The target is internal virion protein A from the Studiervirinae bacteriophages, or possibly one domain of it. Its binding site combines hydrophobic and charged helical surfaces with neighbouring loops and strands.

Target sequence: MIIRQTMPIDVENFLPHEDDLAEAIAAGVNWKENLMGALGEQTVSLVHNGWVVAIGGNQGDQCWFVTDRCVRYLTNGDKRDFRKAILDYRNKVLKEYPVLWNYVWVGNHNHIRFMESIGATFHQEFTESPRTGERFQLFTITK

The starting design, an 89-residue minibinder: MSEKEEDREYARLAIRLARLQFRLIDLIDEARARGSVSPRVRREMRETMRQIEETMRRMARVGREDLPFAKSLLEDARFWYREAERVLS

The predicted pose of the binder on its target:
């Protein structure tokens, strides 16, 4: 798997995983407009065999990613490579920012479990989407 | 129902619609990979389509299509509903 800067065509072709679409709705946002608005030097695509399997990045110490539905078809070996690519990116950002953070929708259980597996601690600190009232939980990752 | 309660209800229905849409996509993918529609897939597609119709009617009653996700979500749900109709025809 390789990481490269996200191109507009990556967003146009993207089909978000069901859980990530649901989270965008819980946030009260349009997922495609959000991804298009995030294009820039710090937004990257994770590519496997020509397929964009994830788009993500960081805005300072706030880090994020969303997955394409095609992650459902990854082999166990591909899933290990996916996790390694995410860990490598995390470690790169940790060199500049000793604490990484974001909020995750409380209903995105699979994303929460994945974040825990890569070193996130989830705290008893929540925010609400002003548009939907859905709750989001703070995580941090420290070196 | 207060404005905040309407927003929360609309978002809850929208999340349900998104999950129903993906269930429908899974069924379409199964039928296309097989080259035919099994009796189980036909029943599940029809039930999922019925639930999509009901969910969209409920969303219309709440009336928060002004939310940023609403237009594209509804367009996508209608698209996959039509794809399912083609598969079942």
């Amino acid at each position: 798997m390789i990481i490269r800067q996200t191109m507009p065509i990556d967003v146009e072709n993207f089909l978000p995983h069901e859980d990530d679409l649901a989270e965008a709705i819980a946030a009260g946002v349009n997922w495609k407009e959000n991804l298009m608005g995030a294009l820039g030097e710090q937004t990257v695509s994770l590519v496997h065999n020509g397929w964009v399997v994830a788009i993500g990045g960081n805005q300072g110490d706030q880090c994020w990613f969303v997955t394409d539905r095609c992650v459902r078809y990854l082999t166990n070996g591909d899933k290990r490579d996916f996790r390694k690519a995410i860990l490598d990116y995390r470690n790169k950002v940790l060199k500049e920012y000793p604490v990484l953070w974001n909020y995750v929708w409380v209903g995105n259980h699979n994303h929460i479990r994945f974040m825990e597996s890569i070193g996130a601690t989830f705290h008893q600190e929540f925010t609400e989407s002003p548009r939907t009232g859905e709750r989001f939980q703070l995580f941090t990752i420290t070196k | 129902m207060s404005e905040k309660e309407e927003d929360r209800e609309y978002a809850r229905l929208a999340i349900r619609l998104a999950r129903l849409q993906f269930r429908l996509i899974d069924l379409i993918d199964e039928a296309r990979a097989r080259g035919s529609v099994s009796p189980r897939v036909r029943r599940e597609m029809r039930e999922t389509m019925r639930q999509i119709e009901e969910t969209m009617r409920r969303m219309a009653r709440v009336g928060r299509e002004d939310l940023p996700f609403a237009k594209s979500l509804l367009e996508d749900a209608r698209f996959w509903y039509r794809e399912a109709e083609r598969v079942l025809s």

Binder helix 1 lies across target L21, I25, A26 and W105, with salt bridges to target E18, D19, R69, R72 and E128. A binder loop and helix 3 meet the target loops around G28 and R131.

None of these binders has been made or tested, so all structures and binding effects are predictions. Each variant is built on and compared with the running best, initially the starting design.

## Variant 1: F22Q and W80Y

Q: What do F22Q in helix 1 and W80Y in helix 3 do together?

A: Predicted binding is essentially unchanged, and neither is kept. Binder F22 rests against target E18, L21 and R69, whereas glutamine touches target E18 and R72. Binder Y80 hydrogen-bonds to target R69, where tryptophan has no steady contact. The effects may be small or may cancel.

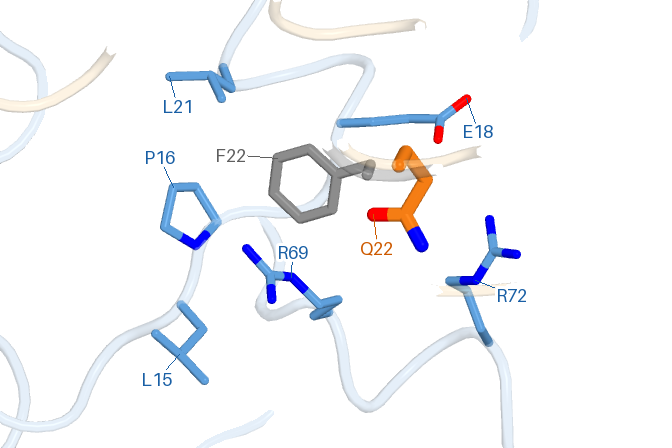
F22Q near target E18, L21, R69 and R72, with the old side chain gray, the new one orange and target residues blue. Dashes in these pictures mark polar contacts in a single prediction; the text follows the consensus of the predictions, so the two can differ.

## Variant 2: A11Y and F22N

Q: How does helix 1 take A11Y with F22N?

A: The modelled interface deteriorates sharply. Tyrosine adds target I25 to alanine's contact with target T132, while asparagine trades packing on target L21 and R69 for hydrogen bonds to target D19 and R72. The binder shifts, and its A18 leaves target L21. Neither substitution can be blamed alone.

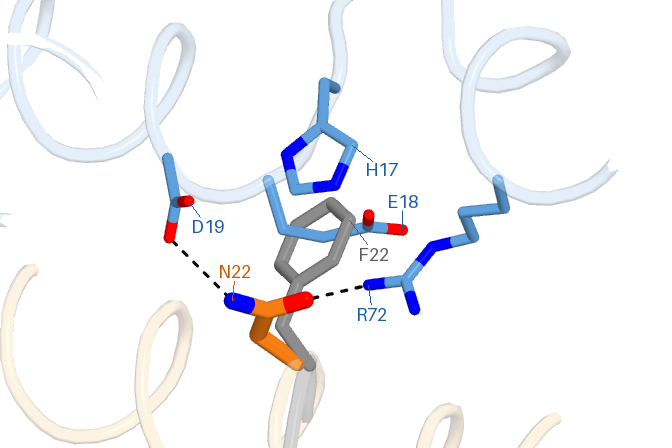
F22N near target E18, D19 and R72, with the old binder laid onto the new pose.

## Variant 3: F69W

Q: What happens with a larger ring in helix 3, F69W?

A: Predicted binding is greatly reduced. Tryptophan keeps phenylalanine's contacts with target I25 and G28 and reaches target V29, which binder P68 loses. The bigger ring may displace its neighbour.

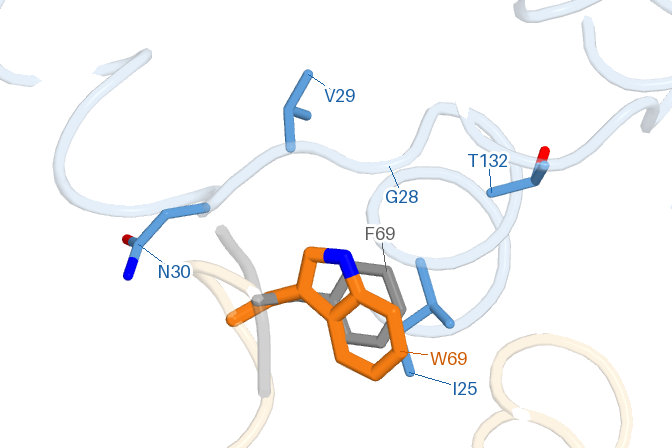
F69W beside target I25, G28 and V29.

## Variant 4: R19D

Q: What does reversing a helix 1 charge with R19D do?

A: It is predicted to be strongly deleterious. Arginine forms salt bridges with target E18 and D19; with aspartate, the binder cannot be placed reliably. Repulsion between the acids is a likely cause.

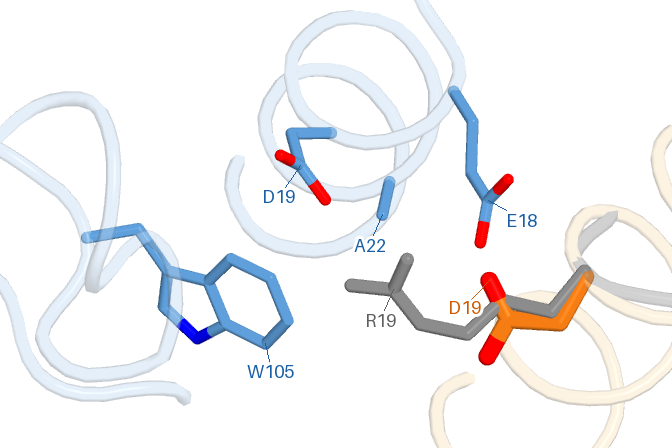
R19D near target E18, D19 and W105, with the variant laid onto the earlier pose.

## Variant 5: A18I

Q: How does A18I, midway along helix 1, fare?

A: Predicted binding is reduced. Alanine sits against target L21, and isoleucine also reaches target I25. Despite the added contact, a branched side chain may fit this space less comfortably.

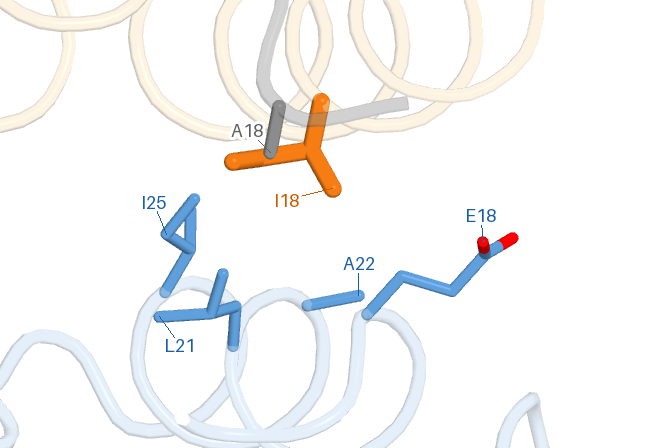
A18I beside target L21, A22 and I25.

## Variant 6: A14V and F69W

Q: What if A14V in helix 1 accompanies F69W?

A: The pair is predicted to be highly deleterious, leaving no dependable binding pose. Before the change, binder A14 grazes target I25 and binder F69 lies against it. F69W is damaging alone, so valine's share is unclear.

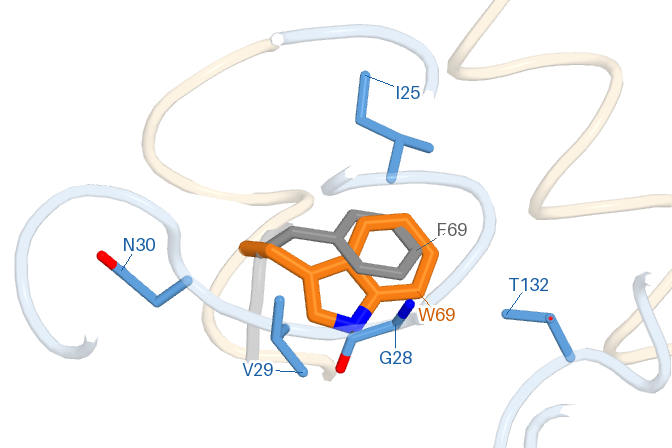
F69W with target I25, G28 and V29.

## Variant 7: A14L and L73K

Q: What comes of A14L together with L73K in helix 3?

A: Predicted binding is much reduced, and the binder's placement becomes uncertain. Both original residues lightly touch target I25. Extra bulk or a charge beside that hydrophobic side chain could be responsible.

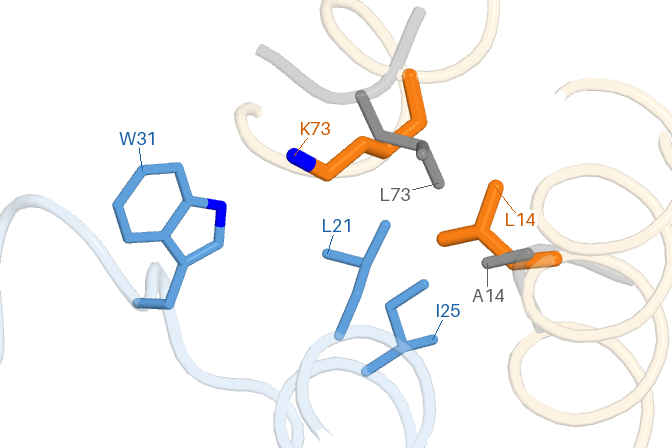
A14L and L73K near target L21, I25 and W31.

## Variant 8: I15N

Q: How does a polar substitution in helix 1, I15N, behave?

A: The modelled interface deteriorates severely, with no trustworthy pose. Isoleucine nestles against target I25, A26 and W105. Asparagine is similar in size, but its amide is probably a poor match for this nonpolar patch.

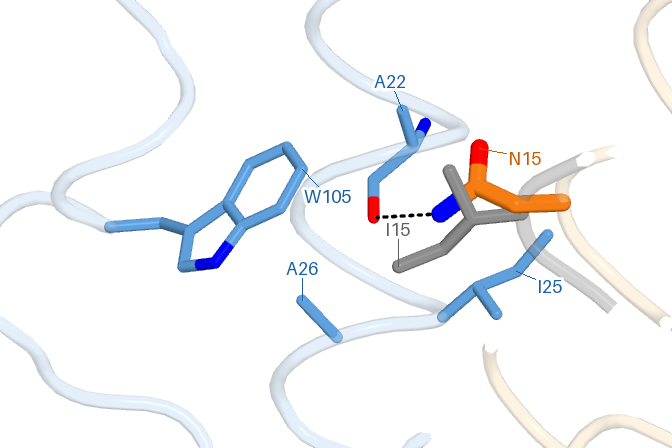
I15N with target I25, A26 and W105.

## Variant 9: A14L

Q: What does A14L do on its own?

A: It is predicted to be strongly deleterious. Leucine presses against target I25, which alanine only brushes. Binder R12 gains target E134, but binder A18 loses target L21, suggesting that the bulk props the helices apart.

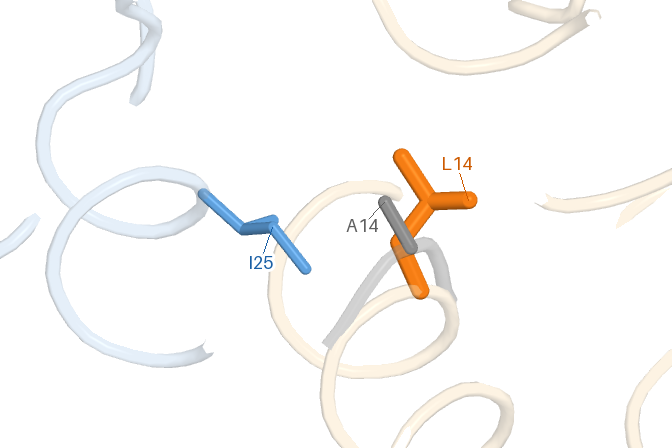
A14L beside target I25.

## Variant 10: A11T and F69Y

Q: How do A11T and F69Y fare together?

A: Predicted binding is improved, and this becomes the running best. Threonine keeps alanine's contact with target T132 and adds target I25, perhaps filling a small gap. Tyrosine, like phenylalanine, lies on target I25 and G28. The credit cannot be divided between them.

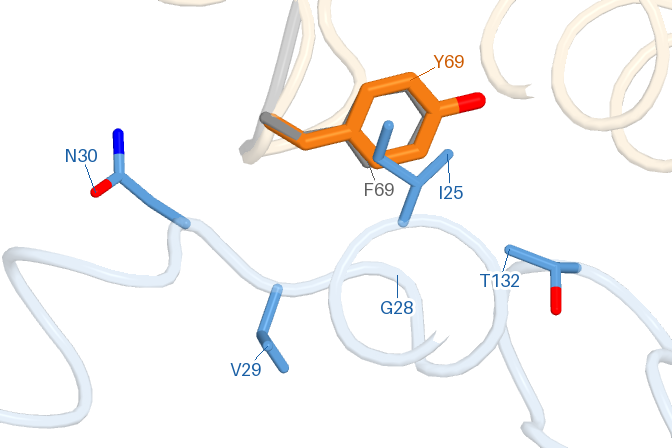
F69Y beside target I25, G28 and V29.

## Variant 11: S72D

Q: What is the effect of S72D in helix 3?

A: The modelled interface improves, so S72D joins the running best. Serine and aspartate both hydrogen-bond to target N30, so the contacts alone do not explain the gain. A charged acceptor may make a stronger bond.

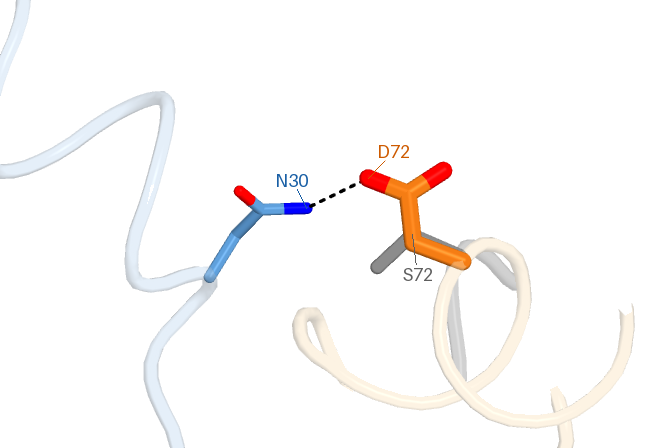
S72D beside target N30.

## Variant 12: F22R and L67K

Q: What about two positive charges, F22R and the loop substitution L67K?

A: Predicted binding is greatly reduced. The new arginine pairs with target D19, while binder R19 loses its salt bridges to target E18 and D19, possibly through competition. Lysine largely gives up leucine's packing against target R131, a like charge. Either change could matter.

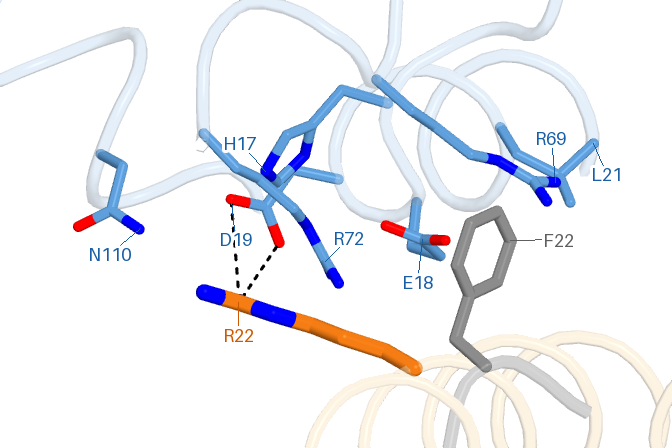
F22R among target E18, D19, L21 and R69.

## Variant 13: F22M and D72F

Q: How does F22M combine with D72F?

A: The combination is predicted to be very deleterious. Methionine retains only target E18 among phenylalanine's partners. Binder F72 touches target N30, W31 and K32 but cannot make aspartate's hydrogen bond. That loss may contribute, though the substitutions are not separated.

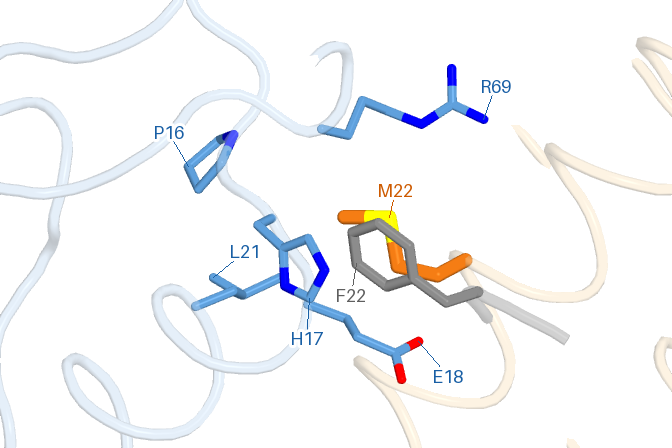
F22M near target E18, L21 and R69.

## Variant 14: A14I

Q: What does the branched side chain of A14I bring?

A: The modelled interface deteriorates markedly. Like leucine, isoleucine makes fuller contact with target I25 while binder A18 loses target L21. Binder P68 also leaves target V29. Crowding again seems likely.

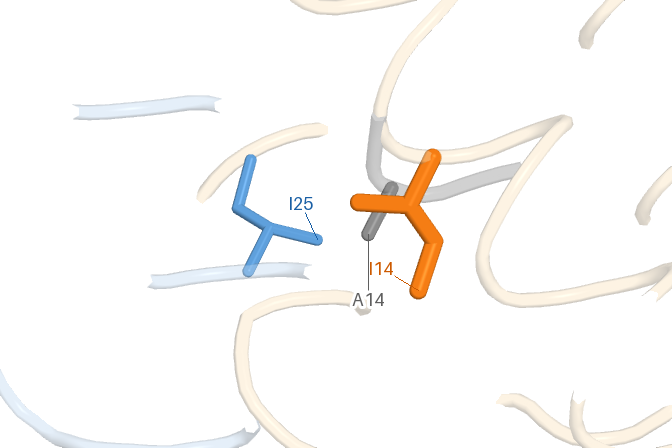
A14I beside target I25.

## Variant 15: F22G

Q: What happens when F22G removes a side chain altogether?

A: It is predicted to be beneficial and is carried into the running best. Glycine gives up phenylalanine's packing and scarcely reaches target E18 and R69. Binder D29 gains a hydrogen bond to target Y73, perhaps because the helix can settle differently. The contacts explain this only partly, since binder R19 loses its salt bridge to target E18 and binder D26 approaches that same acid.

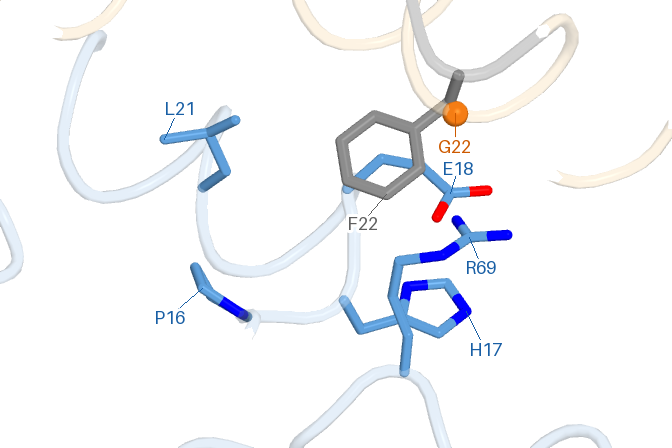
F22G near target E18, L21 and R69.

## Variant 16: T11Y

Q: How does T11Y fare as a single substitution?

A: Predicted binding is sharply reduced. Tyrosine keeps threonine's contacts with target I25 and T132 and adds target G28. However, the pose moves, and binder I25 and D26 both lose target R69. Variant 2 also shifts with tyrosine here, suggesting that the ring is too large.

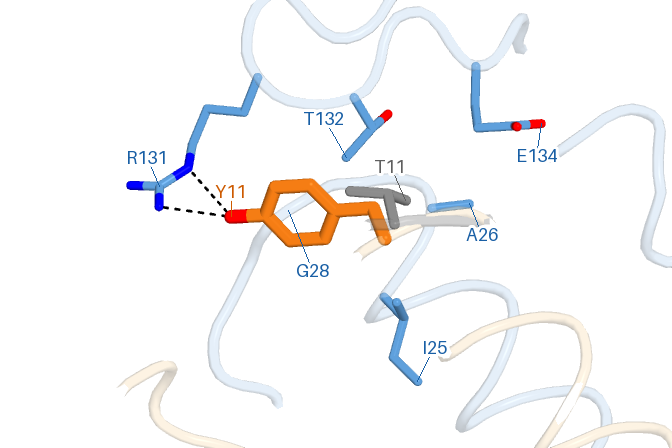
T11Y near target I25, G28 and T132.

## Variant 17: D7E

Q: What does lengthening an acid early in helix 1, D7E, do?

A: It is predicted to be deleterious. Glutamate forms a salt bridge with target R131, which aspartate hardly reaches, but binder L67 loses its packing on that arginine. The new charge pair may be worth less than the contact it replaces.

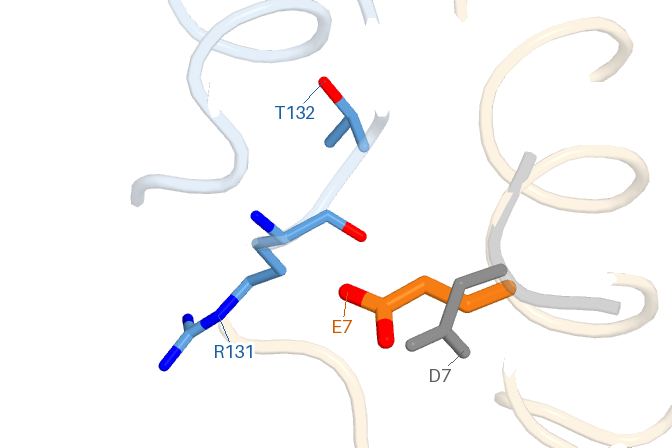
D7E near target R131 and T132.

## What the target wants

The best design overall is variant 15, carrying A11T, F22G, F69Y and S72D. Its predicted binding is greatly improved over the start, and its interface is modelled with confidence.

Final sequence: MSEKEEDREYTRLAIRLARLQGRLIDLIDEARARGSVSPRVRREMRETMRQIEETMRRMARVGREDLPYAKDLLEDARFWYREAERVLS

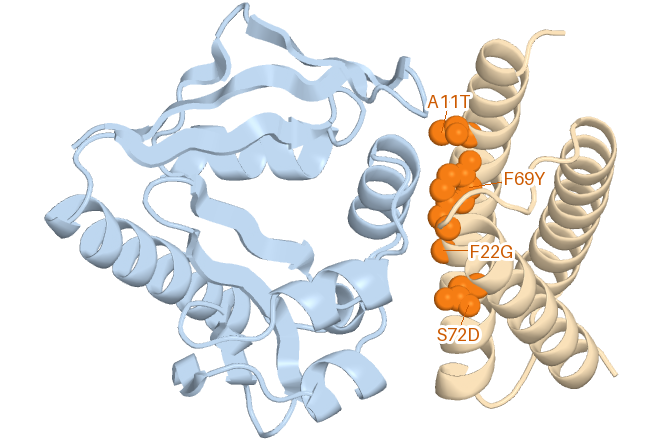
The final complex, with the target pale blue, the binder pale orange and the substituted positions as orange spheres.

The predictions favor a close hydrophobic fit around target I25. On the binder, that means nonpolar I15, small alanines at 14 and 18, and T11 paired with Y69, with L73 alongside. Binder L67 and P68 cover target R131 and V29.

Around this core, they favor polar partners: binder D26 for target R69 and R72, binder D29 for target Y73, and binder D72 for target N30. Arginine is preferred to aspartate at binder position 19, where it ends up hydrogen-bonded to the backbone of target G107. At binder position 22, glycine is preferred to phenylalanine.

The models argue against extra bulk at binder positions 14 and 18, tyrosine at 11, tryptophan at 69, asparagine at 15 and glutamate at 7. Several of these add a contact of their own while costing one elsewhere, so the predictions favor side chains that fit without disturbing the rest of the interface.